Interviewer: The target is a ribosomal protein eL8/eL30/eS12/Gadd45 domain-containing protein from the TACK group.

Target sequence: MKILNKSQIEGFLSQVVKKGKIIYGTNEVLEELKGSKAVIVSQSIKPNVRQKLYRDCKKNSIPIIEYDGSSIELGRAIGKNFRISVLSIKSTGGYDLKEILPEVKS

Starting nanobody, numbered sequentially: QVQLQESGGGLVQAGGSLRLSCAKSGRGYITRIMGWFRQAPGKEREFVAAISRRGGSTNYADSVKGRFTILRDKGMNTAYLQMNSLEPEDTAVYYCAALMVNPDGYVIKLFWGQGTQVTVSS

Predicted structure:
């Protein structure tokens, strides 16, 4: 049992970026949403984009994690020096996704 | 909308006891795990204790095992941290944290309280 905090998400992402597949950017994530294992949104995302992601992710049974950090911090977590407001994990590269999704069913 | 409000902090002598409370208010999210972190000056925020909604499973940091007890009401609207045998190194701001899920079950978010100061004097 874990409280999923910012540091745990960042640690998981630093591993997945090496062996898995991450798509980032609003249009990119929305266009290739099907097959995503999870979507991570930063605090900086525009409200209308957040609402669309919520709707599309629900429709496709994809969990969304509200990352408790800025888009700069999220970009840094995957080795980028620019803002990333949303990303999706397409493949974990063998890492256990429940490190960031301990209890998503009600 | 969702807010967590801590209470019960204060000044206590070493060996004493305090009971912290955290009250959840607002709508739109369902608590799955509720717990406490603490942050002493110059240190990073550290985990203290957590309790799950399902089954009431508890977890404690090694530094507080046997001295602290986390409790909750059945609805997970309130969590409590009973702190006994307090030591000066327990001095910190204590933050309530709750991992919540929206009603549809697809949005996962961590909520934080504002913090309450606990000071243990020798």
């Amino acid at each position: 049992m874990k409280i999923l905090n910012k540091s745990q998400i960042e640690g998981f992402l630093s591993q997945v970026v090496k062996k898995g597949k991450i798509i980032y950017g609003t249009n990119e994530v929305l266009e290739e949403l099907k097959g995503s294992k999870a979507v991570i949104v930063s605090q900086s995302i525009k409200p209308n984009v957040r609402q669309k992601l919520y709707r599309d992710c629900k429709k496709n049974s994809i969990p969304i994690i509200e990352y408790d950090g800025s888009s700069i911090e999220l970009g840094r977590a995957i080795g980028k020096n620019f803002r990333i407001s949303v990303l999706s994990i397409k493949s974990t590269g063998g890492y256990d996704l429940k490190e960031i999704l301990p209890e998503v069913k009600s | 909308q969702v807010q967590l409000q801590e209470s019960g902090g204060g000044l206590v002598q070493a060996g004493g006891s305090l009971r912290l409370s955290c009250a959840k208010s607002g709508r739109g999210y369902i608590t799955r795990i509720m717990g406490w972190f603490r942050q002493a000056p110059g240190k990073e925020r550290e985990f203290v204790a957590a309790i799950s909604r399902r089954g009431g499973s508890t977890n404690y940091a090694d530094s507080v095992k046997g001295r602290f007890t986390i409790l909750r009401d059945k609805g997970m609207n309130t969590a409590y941290l009973q702190m006994n045998s307090l030591e000066p190194e327990d001095t910190a701001v204590y933050y309530c944290a709750a991992l919540m899920v929206n009603p549809d079950g697809y949005v996962i978010k961590l909520f934080w309280g504002q913090g309450t100061q606990v000071t243990v004097s020798s």

All structures and binding changes here are computed predictions, not observations.

The first design makes I33→F in the nanobody's CDR1, A50→L and S57→T in CDR2, and Y106→H in CDR3. What happens?

Designer: It is predicted to impair binding severely. Originally, I33 rests on the target's first three residues, A50 on target I3, and Y106 on target K58 and S61. The variant has no reliable placement. Larger side chains may crowd the target's N-terminus, but no single substitution can be blamed.

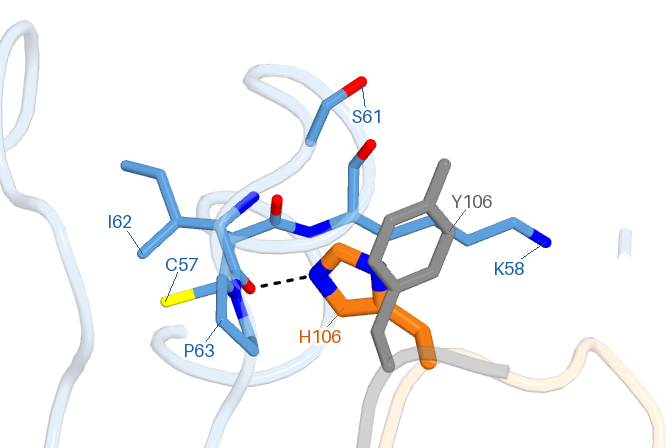
Y106→H near target K58, S61 and P63, with the old side chain gray, the new one orange and target residues blue. Throughout, dashed lines are the polar contacts of just the one model drawn; the description keeps to bonds found in a majority of the models.

Interviewer: What about Y29→M in CDR1 with R54→Q in CDR2?

Designer: Predicted binding is essentially unchanged, so the start remains the current lead. Y29 only grazes target Y54, and methionine finds no lasting contact. R54's salt bridge to target E103 gives way to glutamine resting against target K105.

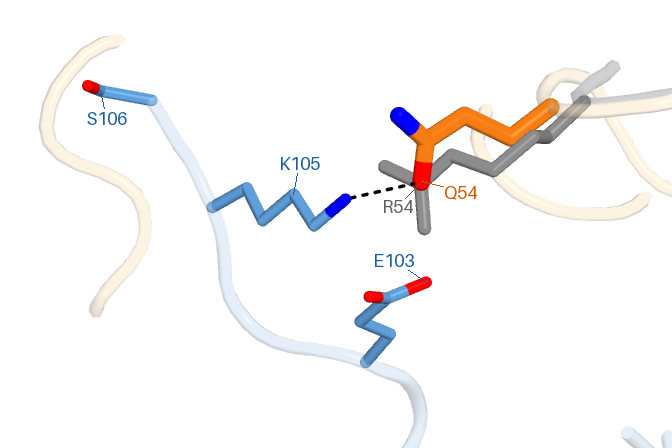
R54→Q beside target E103, K105 and S106.

Interviewer: And G105→T with V107→I, both in CDR3?

Designer: The pair is predicted to impair binding greatly. G105 has no steady partner, while V107 leans on target Y54. The variant cannot be positioned confidently, so contacts don't explain the loss.

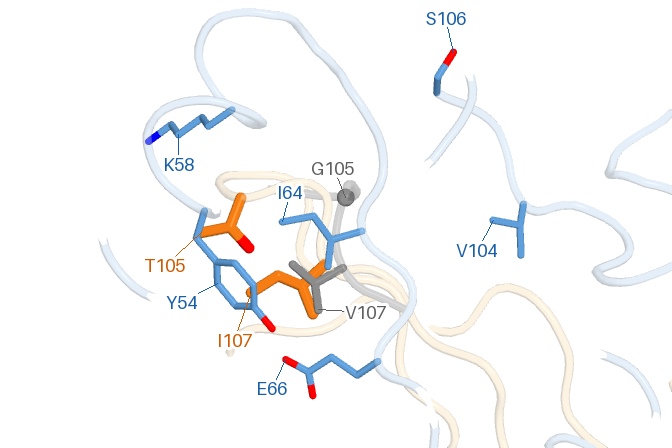
G105→T and V107→I near target Y54, K58 and E66.

Interviewer: How do R54→N and V107→N fare?

Designer: They are predicted to impair binding sharply, leaving no dependable complex. Asparagine lacks arginine's charge for target E103 and valine's hydrophobic surface for target Y54. Since glutamine is tolerated at binder position 54, I suspect V107→N more.

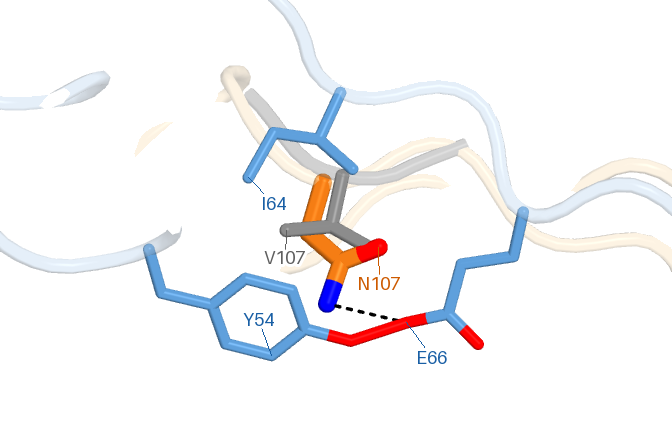
V107→N beside target Y54, I64 and E66.

Interviewer: What do L99→T and I108→V do in CDR3?

Designer: They are predicted to improve binding, and this becomes the current lead. Where leucine only brushes the target, threonine hydrogen-bonds to the backbone of target L4 and nestles against L4 and P102. A small hydroxyl-bearing side chain plausibly suits that accessible backbone. V108 keeps the backbone hydrogen bonds to I64 and E66 on the target's strand and touches its L4, I65 and P102. Either substitution could be responsible.

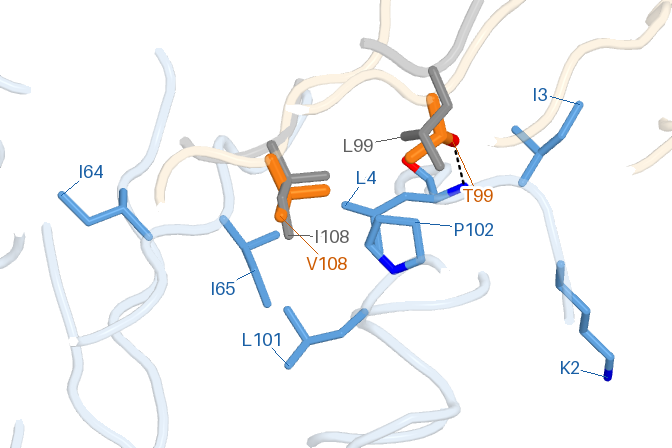
L99→T and I108→V among target L4, I65 and P102.

Interviewer: Suppose we add I33→V and R54→T, with A97→K and D104→R in CDR3?

Designer: That is predicted to impair binding heavily. K97 gains a salt bridge to target D68, but D104's bridge to target K58 disappears, and V33 loses target K2. Putting arginine near a lysine may contribute, as may fitting a long charged side chain against hydrophobic target I3.

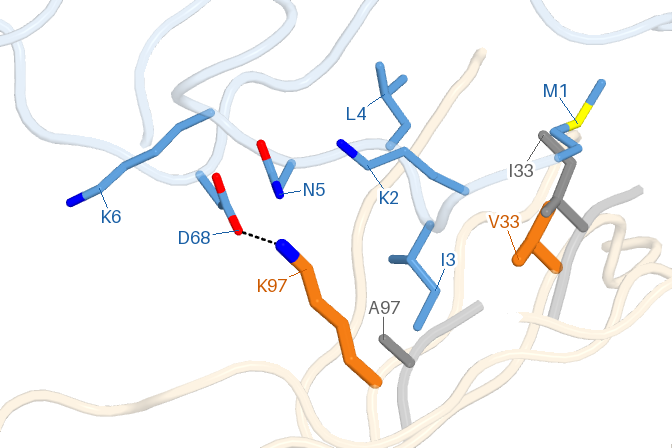
I33→V and A97→K near target M1, K2, I3 and D68.

Interviewer: And D104→E, Y106→V, V107→I and L110→F, all in CDR3?

Designer: Predicted binding holds about level, and the current lead stays. E104 trades the salt bridge for a hydrogen bond to target Y54. V106 retains the backbone bond to target I64, I107 still meets target Y54, and F110 lies against target I3, L4 and N5. The loop seems to accept some variation while its strand pairing survives.

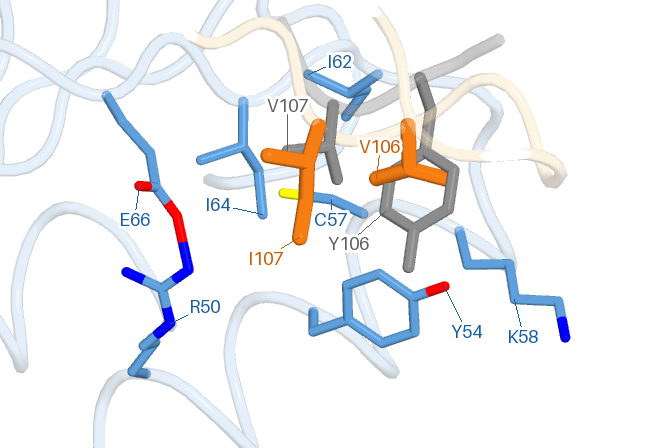
Y106→V and V107→I beside target Y54, K58, I64 and E66.

Interviewer: What comes of A50→F, V108→K and L110→S?

Designer: Together they are predicted to impair binding greatly. F50 loses alanine's contact with target I3. K108 keeps its backbone bonds but leaves target L4, I65 and P102 for L101. S110 exchanges packing against target N5 and D68 for a bond to the L4 backbone. Hydrogen bonds apparently cannot make up for the lost packing.

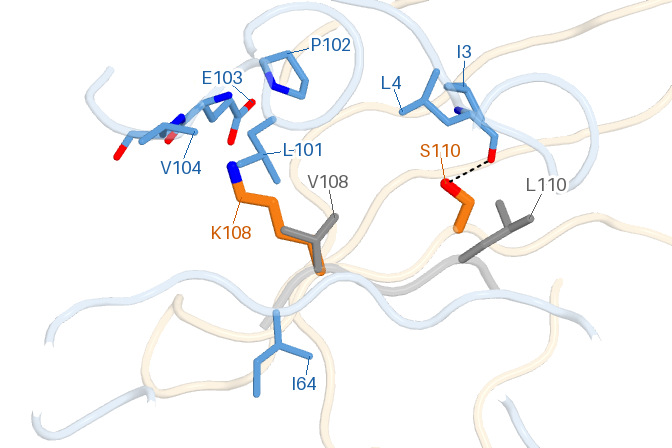
V108→K and L110→S near target L4, L101 and P102.

Interviewer: How about G35→F in CDR1 with R54→P?

Designer: This design is predicted to impair binding severely, and no credible bound arrangement emerges. G35 sits just within reach of target I3, so a ring may not fit. R54 has no stable contact in the current lead, though proline could distort its loop.

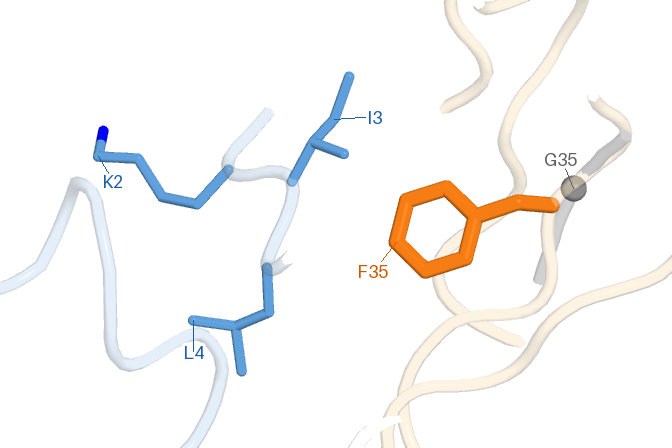
G35→F beside target K2, I3 and L4.

Interviewer: And I33→V with V108→I?

Designer: These are predicted to improve binding, and both carry forward. V33 still covers target M1, K2 and I3. The restored I108 keeps the strand pairing and target I65 and P102, though not L4. Such similar contacts don't explain the gain. Still, threonine now looks the likelier source of the earlier improvement.

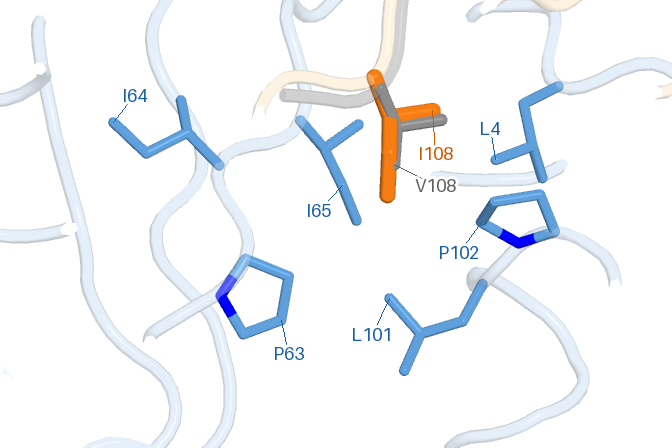
V108→I among target L4, I65 and P102.

Interviewer: What follows from R54→G, D104→N and, also in CDR3, K109→E?

Designer: They are predicted to impair binding drastically. In the current lead, R54 contacts target E103, D104 pairs with target K58, and K109 lies against target E66. Glutamate might repel E66, but without a trustworthy structure for the variant that remains a guess.

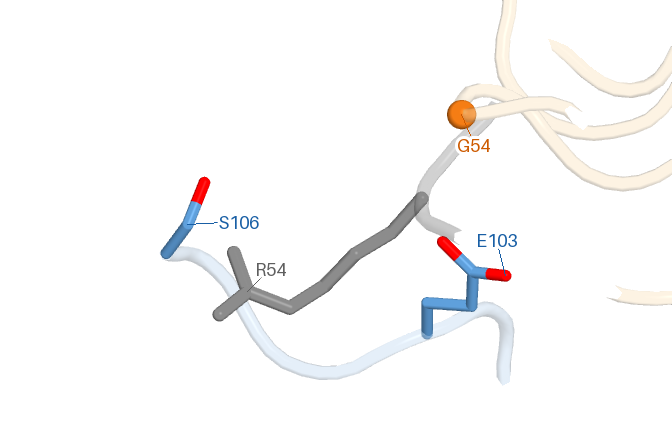
R54→G, laid onto the earlier design's pose, near target E103 and S106.

Interviewer: What about Y29→L, R54→N and Y106→T?

Designer: The combination is predicted to impair binding greatly, with no reliable placement. Y29 has no steady contact to lose. The shorter replacements may sacrifice R54's contact with target E103 or Y106's with target Y54 and K58, although valine at 106 is tolerated in another combination.

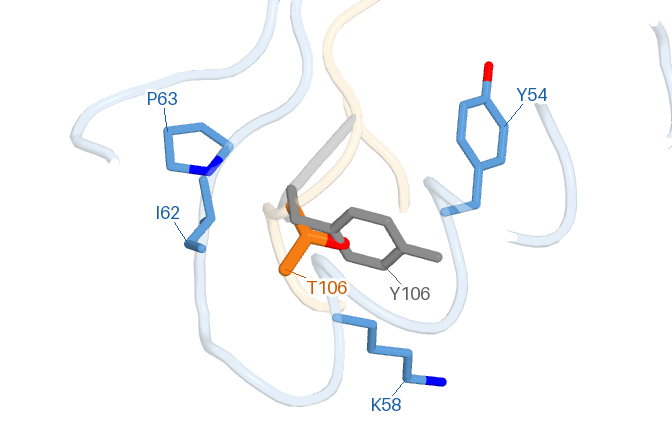
Y106→T beside target Y54, K58 and P63.

Interviewer: And R54→D, G105→L and I108→F?

Designer: This set is predicted to improve binding and becomes the current lead. Leucine reaches target Y54, which glycine does not. F108 keeps its backbone bonds while moving onto target P63, L101 and V104, and Y106 also settles on P63 and V104. The new hydrophobic packing seems to outweigh two apparent costs: D54 sits near the like-charged target E103, and D104 loses its bridge to target K58.

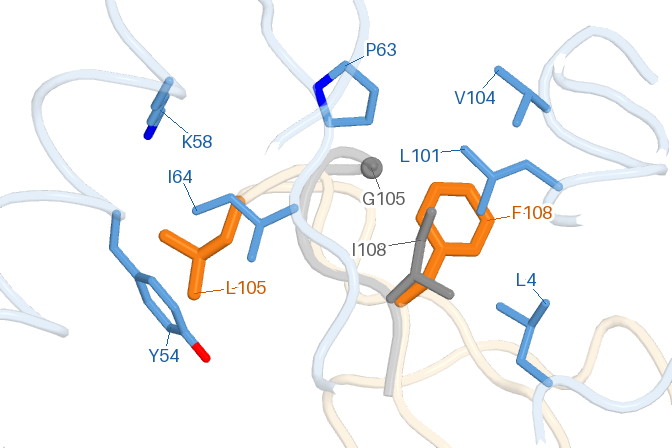
G105→L and I108→F among target Y54, P63, L101 and V104.

Interviewer: How does S52→W in CDR2 do with L105→Y and L110→Y?

Designer: It is predicted to impair binding. W52 and Y105 keep their predecessors' partners, target M1 and Y54. Y110 reaches further, hydrogen-bonding to the backbones of target K6 and D68, but framework W112 loses its own bond to D68. That loss may count; the added contacts bring no net benefit.

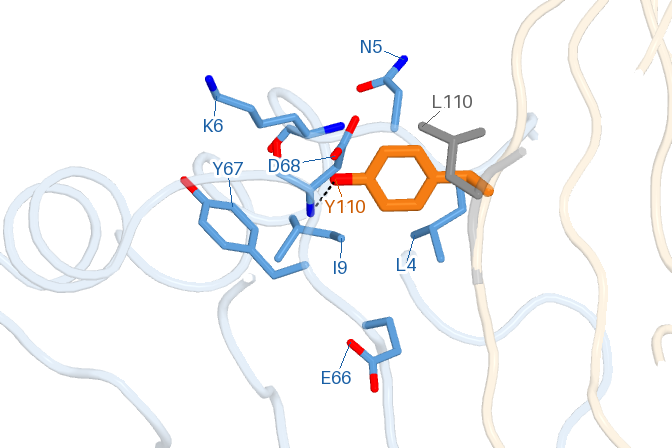
L110→Y near target N5, K6, I9 and D68.

Interviewer: What about V33→F, T99→F, D104→Q and Y106→S?

Designer: They are predicted to impair binding sharply. Both phenylalanines touch target P102, but F99 cannot make threonine's hydrogen bond to target L4. S106 keeps its backbone bond yet loses target V104, while binder position 104 only skims target K58 either way. The lost bond and reduced packing at 106 are plausible causes.

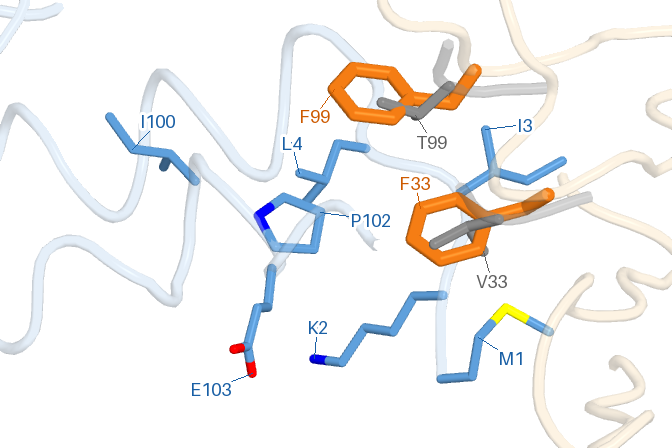
V33→F and T99→F near target M1, I3, L4 and P102.

Interviewer: And R32→K and V33→I in CDR1, with V101→I and F108→I in CDR3?

Designer: These are predicted to improve binding, and all are kept. K32 preserves arginine's hydrogen bond to the backbone of target E103 and adds contact with P102. I101 reaches target P102 and V104, where valine has no steady partner. I108 returns to target I65 and P102, and I33 keeps the same neighbors. Enclosing that proline in nonpolar surface may explain the gain, though no substitution is isolated.

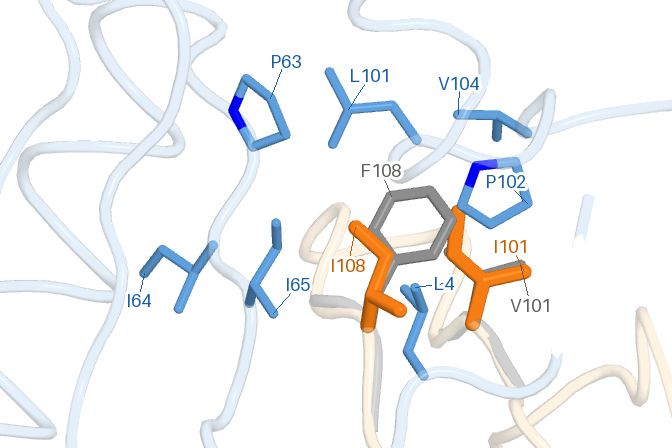
V101→I and F108→I among target I65, P102 and V104.

Interviewer: Which design is best overall?

Designer: That one, which is predicted to improve binding greatly over the start, with a confidently modelled interface. It carries R32→K, R54→D, L99→T, V101→I and G105→L.

Final sequence: QVQLQESGGGLVQAGGSLRLSCAKSGRGYITKIMGWFRQAPGKEREFVAAISRDGGSTNYADSVKGRFTILRDKGMNTAYLQMNSLEPEDTAVYYCAATMINPDLYVIKLFWGQGTQVTVSS

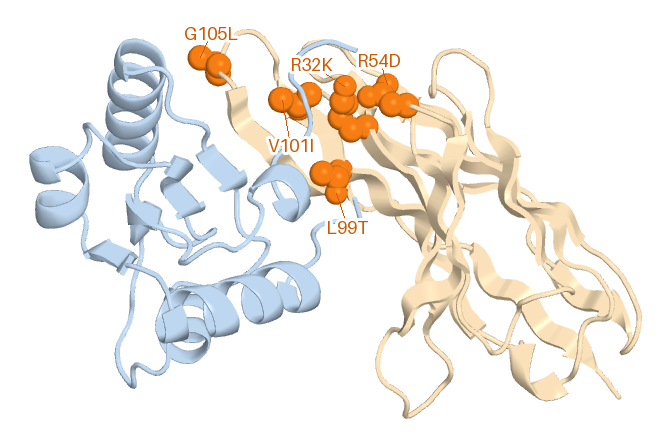
The whole final complex, with the target pale blue, the binder pale orange and side chains that differ from the start as orange spheres.

Interviewer: So what does this target want from a binder?

Designer: The predictions favor a CDR3 whose backbone at 106 and 108 pairs with target I64 and E66, surrounded by hydrophobic side chains: L105 and V107 on target Y54, Y106 on target P63 and V104, and I101 and I108 around target P102. Valine and phenylalanine at 108 also appear in improved designs.

At the target's N-terminus, they favor isoleucine or valine at 33, with F37 and small residues at 35, 50 and 97 around target I3. Useful hydrogen bonds appear to come from T99 and K32 to the target backbone, and from W112 to target D68. The starting salt bridges seem dispensable.

They disfavor bulk around target I3, polar replacements at 107 or 108, and charge reversals at 104 or 109, though each warning rests on designs with several substitutions.